# A nanobody against a Fusobacterium necrophorum N-acetyltransferase domain-containing protein

The starting design is a 114-residue nanobody that sits with all three CDR loops against an N-acetyltransferase domain-containing protein from Fusobacterium necrophorum. All structures and binding outcomes here are computed; none is measured.

Target sequence: MRELTKREIEEKEEYIKTLRGKEEYKFYFSDESLNMPVRAWMDGGYYIDLTEYAGTFFLGAIKLQEEANSFGVVALIRQLVEEYGELCLWCYKENKQSMRFHDTFERSKKWNVKRFVDKKISLIMIERWENEKLGKFKKRI

Starting nanobody: QVQLVESGGGLVQVGGSLRLSCVVSGSSFSIAAVGWYRQAPGKRREMVADIPFNDKTKYAGSVKGRFTISRDNAKKTSYLQMNNVKPEDTGVYYCRLRSGDSYWGQGTQVTVSS

The two are predicted to dock like this:
């Protein structure tokens, strides 16, 4: 995965809006127009971006080629969870591929995963395992 | 099906306090973002406070430090605690639920008197 520069993200504004759709952003985040991503990555198989709302980072991944595999996406998610401590993924429930992808994280023992669902969407919060410094608020054994 | 009912509005003196409630029915609440908005006569509706599913709140600059938004997922209820109210806080206060769709309550009047 190659990270796009801030200038590249700005130059691709119309493309990004087409991929993400204004209704999707407006629908979840606020009345404000589409939030541009704070970071983005691209390769031949995927477009991935990171948006921010109230201090929480939300990852979106769009498959660009039918035969693309998700290994690069998983590797990036691991990196971002380590970097930020937590990461939010969400999808429409009708997107079976995305739902199955979320299920693999929920089954993982590497992170704390919480799932929230309603009639239309599924959301997971992925958190890295509580470390010793953060664990000083709790017993370790 | 989805209904949002605000309550707790009324007359409050400058510097006083008031607590608004928004009870939600007919929708999953825990995943939703809940917001409070206000509208004075002749003005546009403006965001006052917002609380998403993970409780990382956002406030308008004009109410920071005076208002506190909270939520109780078990009761499907959001609260807006209004402290140290000012005349410019007068208006109709609306709650808004966002979870795939967007829904509004009917509003509750808050009037700040000197």
């Amino acid at each position: 995965m190659r990270e796009l520069t801030k200038r590249e993200i700005e130059e691709k504004e119309e493309y990004i809006k087409t991929l993400r759709g204004k209704e999707e952003y407006k629908f979840y985040f606020s009345d404000e127009s589409l939030n541009m991503p704070v970071r983005a990555w691209m390769d031949g198989g995927y477009y991935i971006d990171l948006t921010e709302y109230a201090g929480t980072f939300f990852l979106g991944a769009i498959k660009l080629q039918e035969e693309a595999n998700s290994f690069g996406v998983v590797a990036l998610i691991r990196q971002l969870v380590e970097e930020y401590g937590e990461l939010c993924l969400w999808c429409y429930k009708e997107n079976k591929q995305s739902m199955r992808f979320h299920d693999t994280f929920e089954r993982s023992k590497k992170w704390n995963v919480k799932r929230f669902v309603d009639k239309k969407i599924s959301l997971i919060m992925i958190e890295r395992w509580e470390n010793e410094k953060l664990g000083k608020f709790k017993k370790r054994i | 099906q989805v209904q949002l009912v605000e309550s707790g509005g009324g007359l409050v003196q400058v510097g006083g306090s008031l607590r608004l409630s928004c009870v939600v029915s007919g929708s999953s609440f825990s995943i939703a973002a809940v917001g409070w908005y206000r509208q004075a006569p002749g003005k546009r509706r403006e965001m006052v406070a917002d609380i998403p599913f993970n409780d990382k709140t956002k406030y308008a600059g004009s109410v920071k430090g005076r208002f506190t938004i909270s939520r109780d997922n078990a009761k499907k209820t959001s609260y807006l605690q209004m402290n140290n109210v000012k005349p410019e806080d007068t208006g109709v206060y609306y709650c808004r639920l966002r979870s795939g769709d967007s829904y509004w309550g009917q509003g509750t009047q808050v009037t700040v008197s000197s």

Numbering runs sequentially along each chain, without an antibody scheme. Binder Ile31 (CDR1) and Phe53 (CDR2) lie on a largely hydrophobic patch of the target's strands, both touching its Phe116 and Leu123. Binder Asp50 hydrogen-bonds to target Tyr53, while binder Lys56, Arg96 and Asp101 form salt bridges with target Glu86, Asp31 and Lys120, respectively.

Each step mutates the incumbent, the best design so far, and is compared with it.

## The loops near target Glu86, Tyr92 and Phe116

Step 1. Is any binding penalty predicted from p.Lys56Asn?

Result: Yes, a penalty. In CDR2, Lys56 pairs with target Glu86 and hydrogen-bonds to target Thr56 and the Gly55 backbone. The variant cannot be placed reliably, perhaps because short, neutral asparagine cannot replace the salt bridge. Lysine stays.

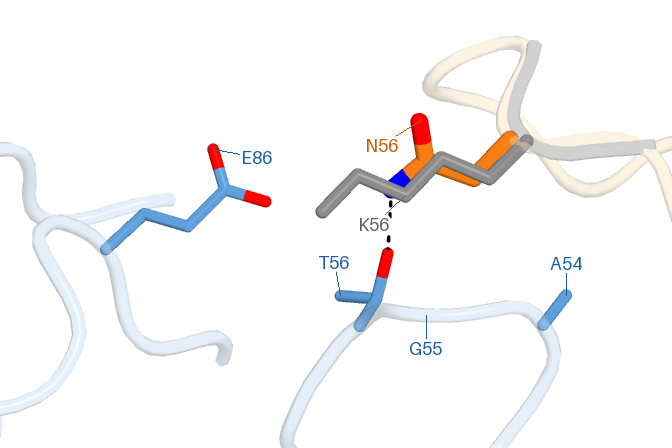
Binder p.Lys56Asn near target Gly55, Thr56 and Glu86, with the old side chain gray, the new one orange and target residues blue. These views use one predicted model apiece and draw its polar contacts as dashes; only those that persist from model to model count as bonds in the text.

Step 2. Should I expect p.Gly100Tyr to leave binding intact, or change it?

Result: Expect a change for the better. Gly100 in CDR3 only grazes target Phe27 and Ile121. Tyrosine rests against target Tyr92 and Lys120 and hydrogen-bonds to target Glu23, so it probably fills unused space while anchoring its polar tip. This variant becomes the incumbent.

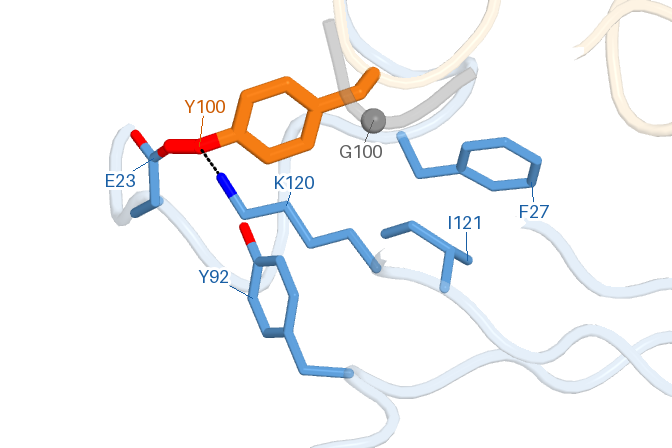
Binder p.Gly100Tyr with target Glu23, Tyr92 and Lys120.

Step 3. Is the p.Ser30Ile variant predicted to bind less or more avidly than the incumbent?

Result: Less avidly. Ser30 in CDR1 just brushes target Phe116, and the variant's position on the target is uncertain. The contacts do not explain the loss, since isoleucine would ordinarily suit an aromatic neighbor. The mutation is set aside.

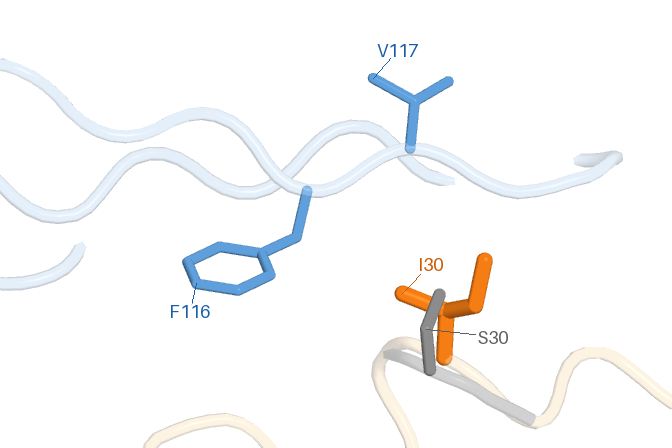
Binder p.Ser30Ile beside target Phe116 and Val117.

Step 4. Is p.Lys56Arg harmful or helpful to predicted binding?

Result: Neither, apparently. Arginine keeps the salt bridge to target Glu86 and adds contact with target Ala54 and Gly55, while binder Arg98 gains a hydrogen bond to the target's Tyr28 backbone. Either long, positive side chain seems to serve, and the incumbent keeps lysine.

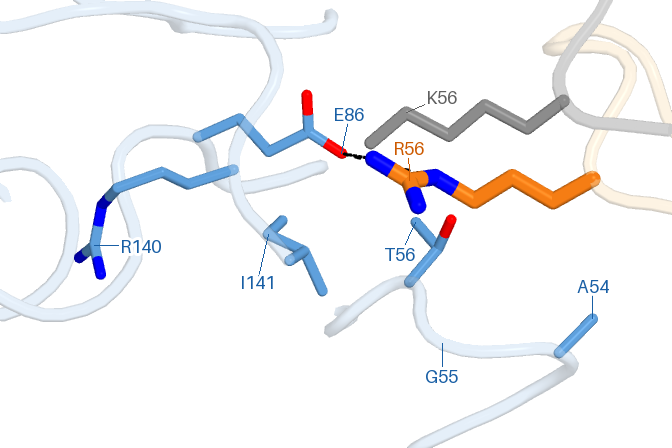
Binder p.Lys56Arg near target Ala54, Gly55 and Glu86.

## Around target Tyr28, Asp31 and Tyr53

Step 5. Does the model predict a binding penalty from p.Ala33Ser?

Result: Yes, it does. Ala33 in CDR1 lightly touches target Tyr28, and serine yields no dependable binding arrangement. A hydroxyl may be poorly accommodated in these aromatic surroundings, so alanine remains.

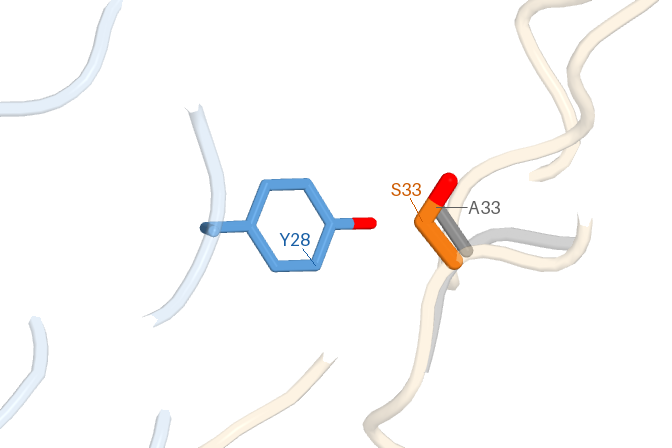
Binder p.Ala33Ser beside target Tyr28.

Step 6. Should I expect binding to stay intact with p.Arg96Tyr, or to change?

Result: Expect a large change for the worse. Arg96 in CDR3 forms a salt bridge with target Asp31, and with tyrosine the model cannot settle on a complex. This acidic target loop probably needs a positive partner. Arginine stays.

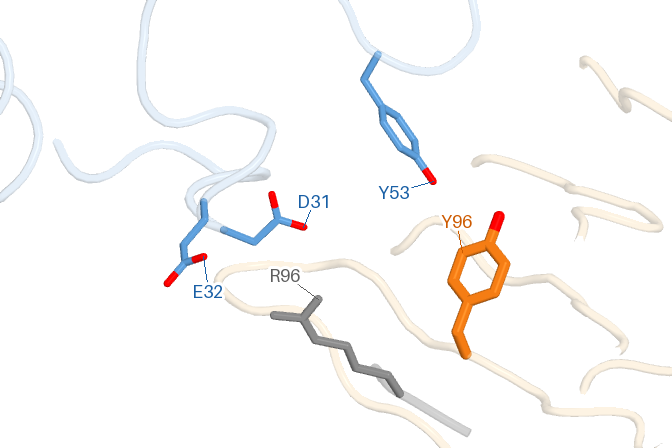
Binder p.Arg96Tyr with target Asp31, Glu32 and Tyr53.

Step 7. Would the p.Ile31Lys variant bind less or more avidly than the incumbent?

Result: Far less avidly, by prediction. Ile31 nestles against target Phe116, Val117, Asp118, Ile121 and Leu123, and its backbone hydrogen-bonds to target Tyr28. The lysine variant has no trustworthy placement, plausibly because it puts a charge where a compact hydrophobic group fits. It is dropped.

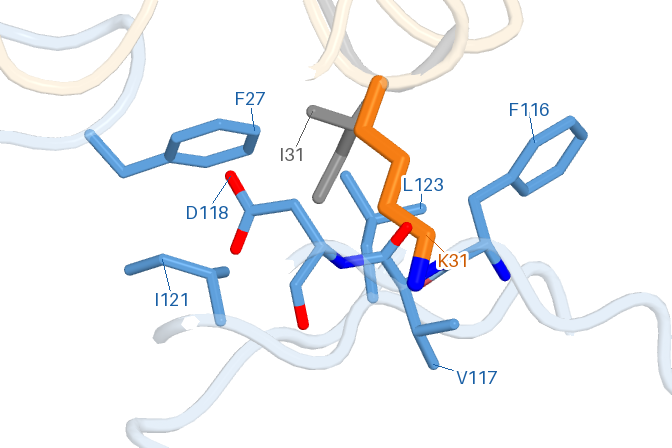
Binder p.Ile31Lys, laid onto the earlier design's pose, among target Phe116, Ile121 and Leu123.

Step 8. Is p.Asp50Glu predicted to be harmful or helpful?

Result: Very harmful, apparently. Asp50 in CDR2 lies against target Tyr53 and hydrogen-bonds to it, whereas glutamate leaves the docking unresolved. The charge is unchanged, which suggests that one extra methylene spoils the geometry. Aspartate is retained.

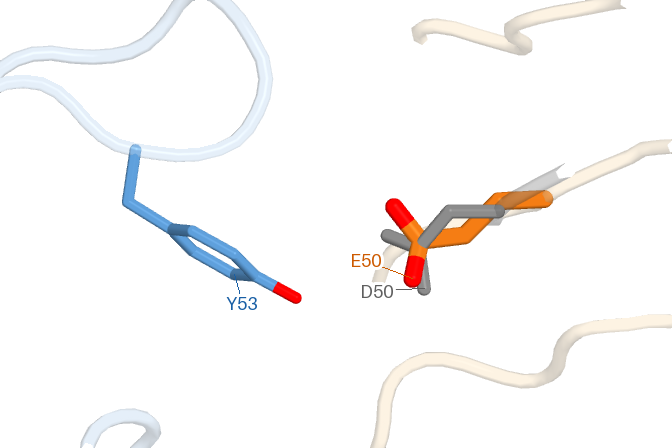
Binder p.Asp50Glu beside target Tyr53.

## The side chains of CDR2 and CDR3

Step 9. Is any binding penalty predicted from p.Lys56Ile/p.Arg98Tyr/p.Tyr100Phe?

Result: Yes, a heavy one. The mutations remove the groups behind two salt bridges, from Lys56 to target Glu86 and from Arg98 to target Asp31, and Tyr100's hydrogen bond to target Glu23. No reliable complex emerges. This step cannot apportion the blame, and none of the mutations is kept.

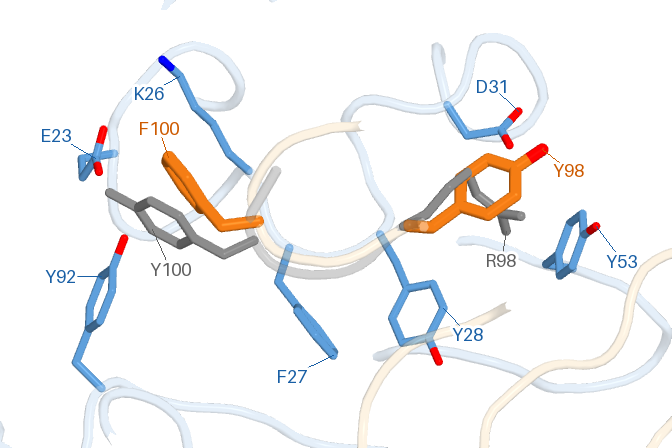
Binder p.Arg98Tyr and p.Tyr100Phe, laid onto the earlier design's pose, near target Glu23, Asp31 and Tyr92.

Step 10. Should I expect p.Pro52His/p.Lys56Val/p.Tyr100Ala to preserve binding, or change it?

Result: Expect it to become much worse. Pro52 in CDR2 only skims target Tyr28, but valine cannot pair with target Glu86, and alanine lacks the ring and hydroxyl that meet target Tyr92 and Glu23. The variant's placement is uncertain, and no single mutation can be held responsible. The incumbent stands.

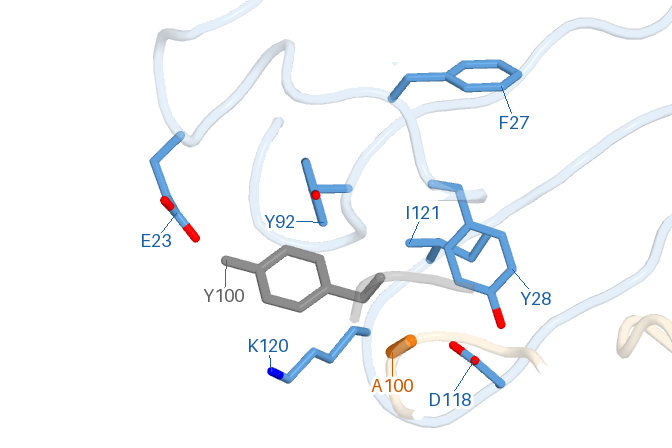
Binder p.Tyr100Ala with target Glu23, Tyr92 and Lys120.

Step 11. Does the p.Ser102Phe variant bind less or more avidly in the model?

Result: Less avidly. Ser102 in CDR3 makes only glancing contact with target Ser30, and the variant cannot be docked with confidence. A bulky ring may suit this polar edge poorly, though the contacts offer little evidence. Serine stays.

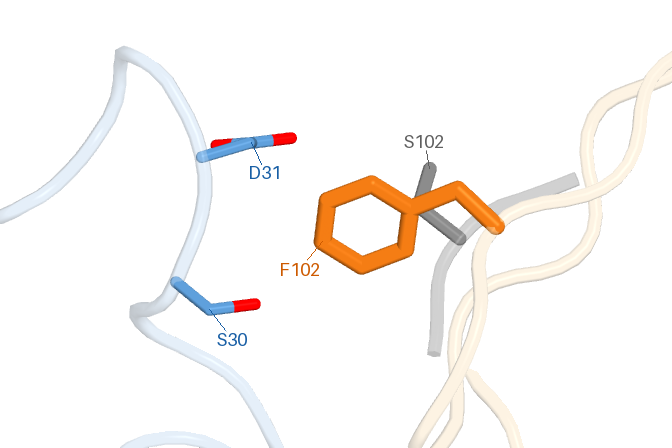
Binder p.Ser102Phe near target Ser30 and Asp31.

Step 12. Is p.Arg98Tyr alone harmful or helpful to predicted binding?

Result: Strongly harmful, apparently. Neutral tyrosine cannot reproduce Arg98's salt bridge to target Asp31, and the model finds no convincing fit. As at binder position 96, positive charge seems important opposite this loop. Arginine is kept.

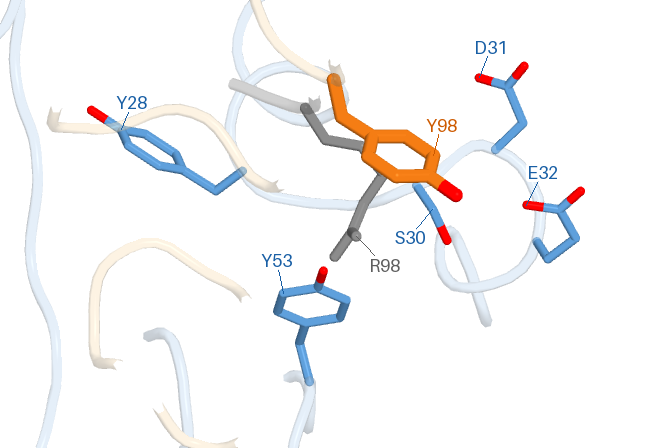
Binder p.Arg98Tyr near target Tyr28, Asp31 and Glu32.

Step 13. Is a binding penalty expected from p.Lys58Arg?

Result: Yes, a penalty is expected. Lys58 in CDR2 leans on target Tyr53. Arginine touches both that residue and target Ala54, but binder Asp50 loses its packing against the same tyrosine. The larger head group may disturb this neighbor, and lysine remains.

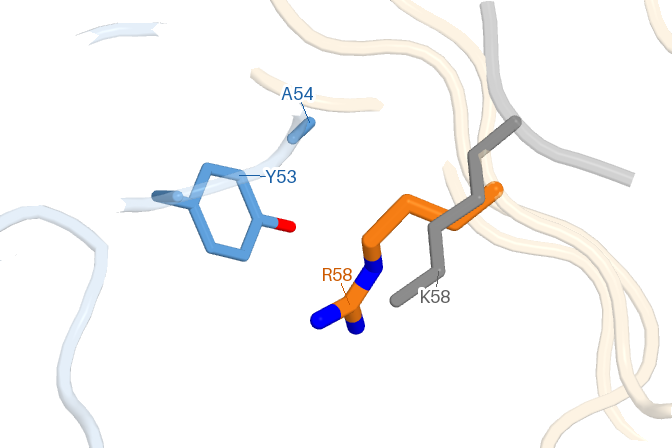
Binder p.Lys58Arg with target Tyr53 and Ala54.

Step 14. Should I expect p.Tyr100Phe alone to leave binding intact, or alter it?

Result: Expect a sharp turn for the worse. Phenylalanine retains the ring that meets target Tyr92 and Lys120 but lacks the hydroxyl that bonds to target Glu23. The complex becomes uncertain, suggesting that the hydrogen bond is central to tyrosine's benefit. Tyrosine stays.

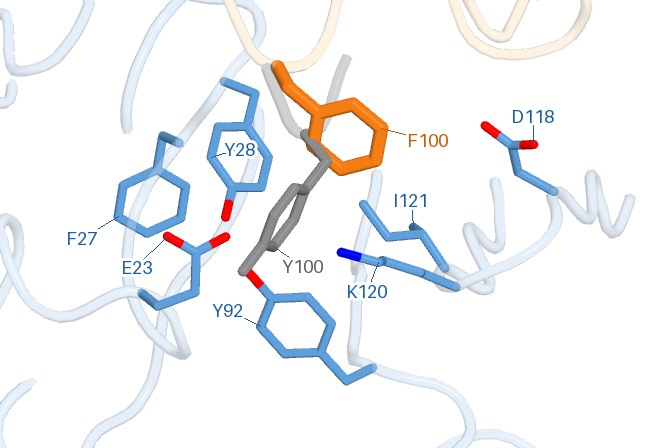
Binder p.Tyr100Phe with target Glu23, Tyr92 and Lys120.

## CDR1 and CDR2 against the target's strands

Step 15. Is the p.Pro52Leu variant predicted to bind less or more avidly than the incumbent?

Result: Far more avidly. Where proline hardly reaches target Tyr28, leucine presses against target Tyr28, Tyr53 and Ala54. Binder Lys56 also regains its hydrogen bond to the target's Gly55 backbone, and binder Lys58 gains contact with target Ala54. Leucine probably fills a hydrophobic gap and helps seat CDR2. This is the new incumbent.

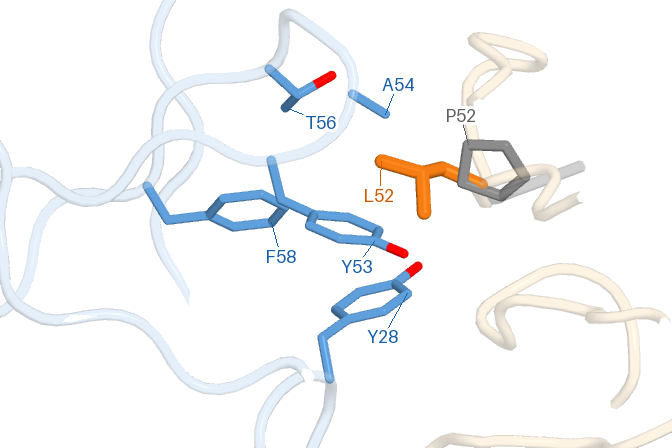
Binder p.Pro52Leu among target Tyr28, Tyr53 and Ala54.

Step 16. Is p.Ser30Ile/p.Ala33Phe/p.Asp55Gly harmful or helpful in the model?

Result: Helpful, apparently. Ile30 turns a faint touch on target Phe116 into packing, and Phe33 meets target Tyr53 and Phe58 where alanine met target Tyr28. Position 55 in CDR2 has no consistent target contact before or after. Binder Ser28 gains a hydrogen bond to target Asp118, and binder Arg98 recovers its salt bridge to target Asp31.

Added hydrophobic contact may explain the gain, but no single mutation can claim it. Indeed, p.Ser30Ile fared worse alone in an earlier background. All three are carried forward.

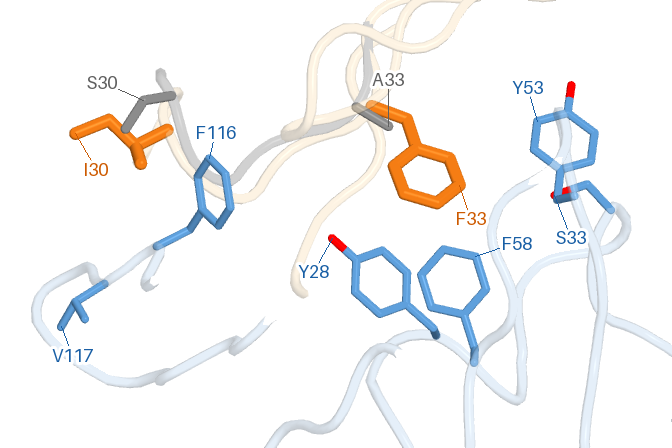
Binder p.Ser30Ile and p.Ala33Phe with target Tyr53, Phe58 and Phe116.

Step 17. Is any binding penalty predicted from p.Asn54Ala?

Result: None to speak of, and no bonus either. In CDR2, asparagine's hydrogen bond to target Thr56 gives way to alanine's contact with target Phe116, while binder Tyr100 picks up target Phe27. These changes may offset each other. The incumbent keeps asparagine.

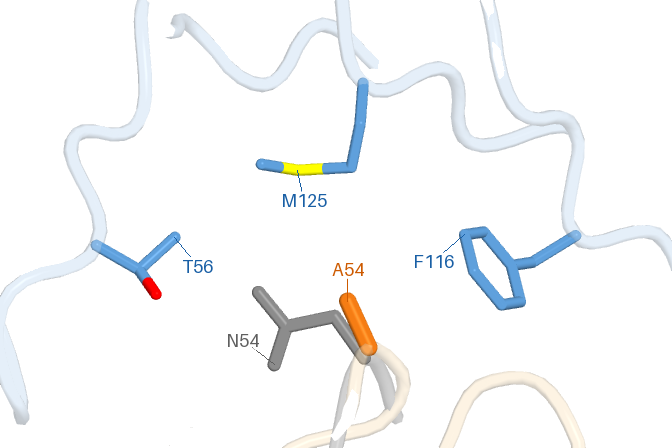
Binder p.Asn54Ala near target Thr56, Phe116 and Met125.

Step 18. Should I expect p.Ile31Tyr to leave binding intact, or change it?

Result: Expect a major change for the worse. Tyrosine still touches target Phe116, Asp118 and Ile121 and adds a hydrogen bond to Asp118, but loses target Val117, Leu123 and the backbone bond to target Tyr28. Binder Ser28 also loses its bond to target Asp118, and binder Phe53 its contact with target Phe116. The ring seems too large for this site, so isoleucine stays.

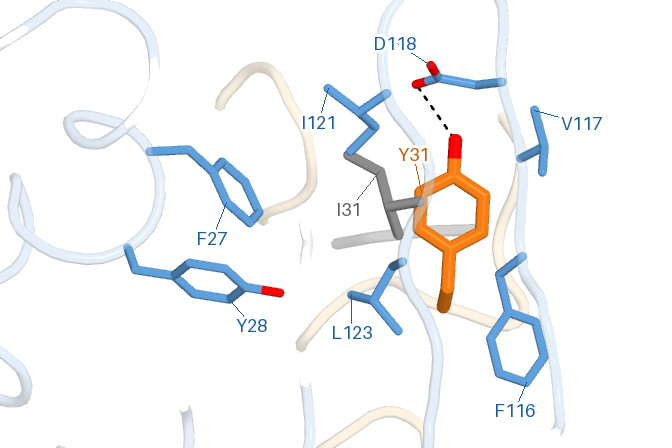
Binder p.Ile31Tyr among target Phe116, Asp118, Ile121 and Leu123.

## The whole interface

The best design comes from step 16 and carries p.Ser30Ile/p.Ala33Phe/p.Pro52Leu/p.Asp55Gly/p.Tyr100, with that tyrosine replacing the original glycine. It is predicted to bind far better than the start, and its interface is modelled with confidence.

Final nanobody: QVQLVESGGGLVQVGGSLRLSCVVSGSSFIIAFVGWYRQAPGKRREMVADILFNGKTKYAGSVKGRFTISRDNAKKTSYLQMNNVKPEDTGVYYCRLRSYDSYWGQGTQVTVSS

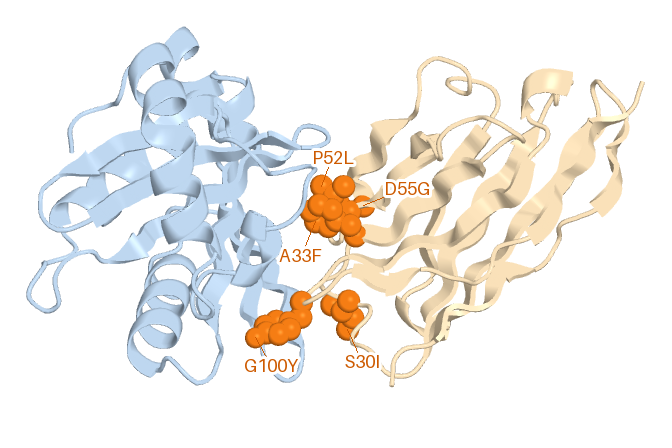
The final complex, with the target pale blue, the binder pale orange and side chains that differ from the start as orange spheres.

What does this target want from a binder? The predictions favor a closely fitted hydrophobic center. Binder Ile31 suits the patch around target Phe116, Ile121 and Leu123, alongside binder Phe53, which makes broad contact but is never varied. Binder Leu52 fits against target Tyr53, Ala54 and Phe58. Binder Ile30 and Phe33 extend this surface, although they are supported only as a group with Gly55.

Around that center, the predictions favor specific polar partners: binder Tyr100 for target Glu23, binder Asp50 for target Tyr53, and lysine or arginine at binder position 56 for target Glu86. Binder Arg96 and Arg98 suit the acidic loop, pairing in the final design with target Glu32 and Asp31, respectively. Binder position 54 accepts asparagine or alanine.

The predictions argue against removing those positive charges, placing lysine or tyrosine at binder position 31, serine at 33 or phenylalanine at 102. Even conservative swaps need care, since p.Asp50Glu, p.Lys58Arg and p.Tyr100Phe all weaken predicted binding.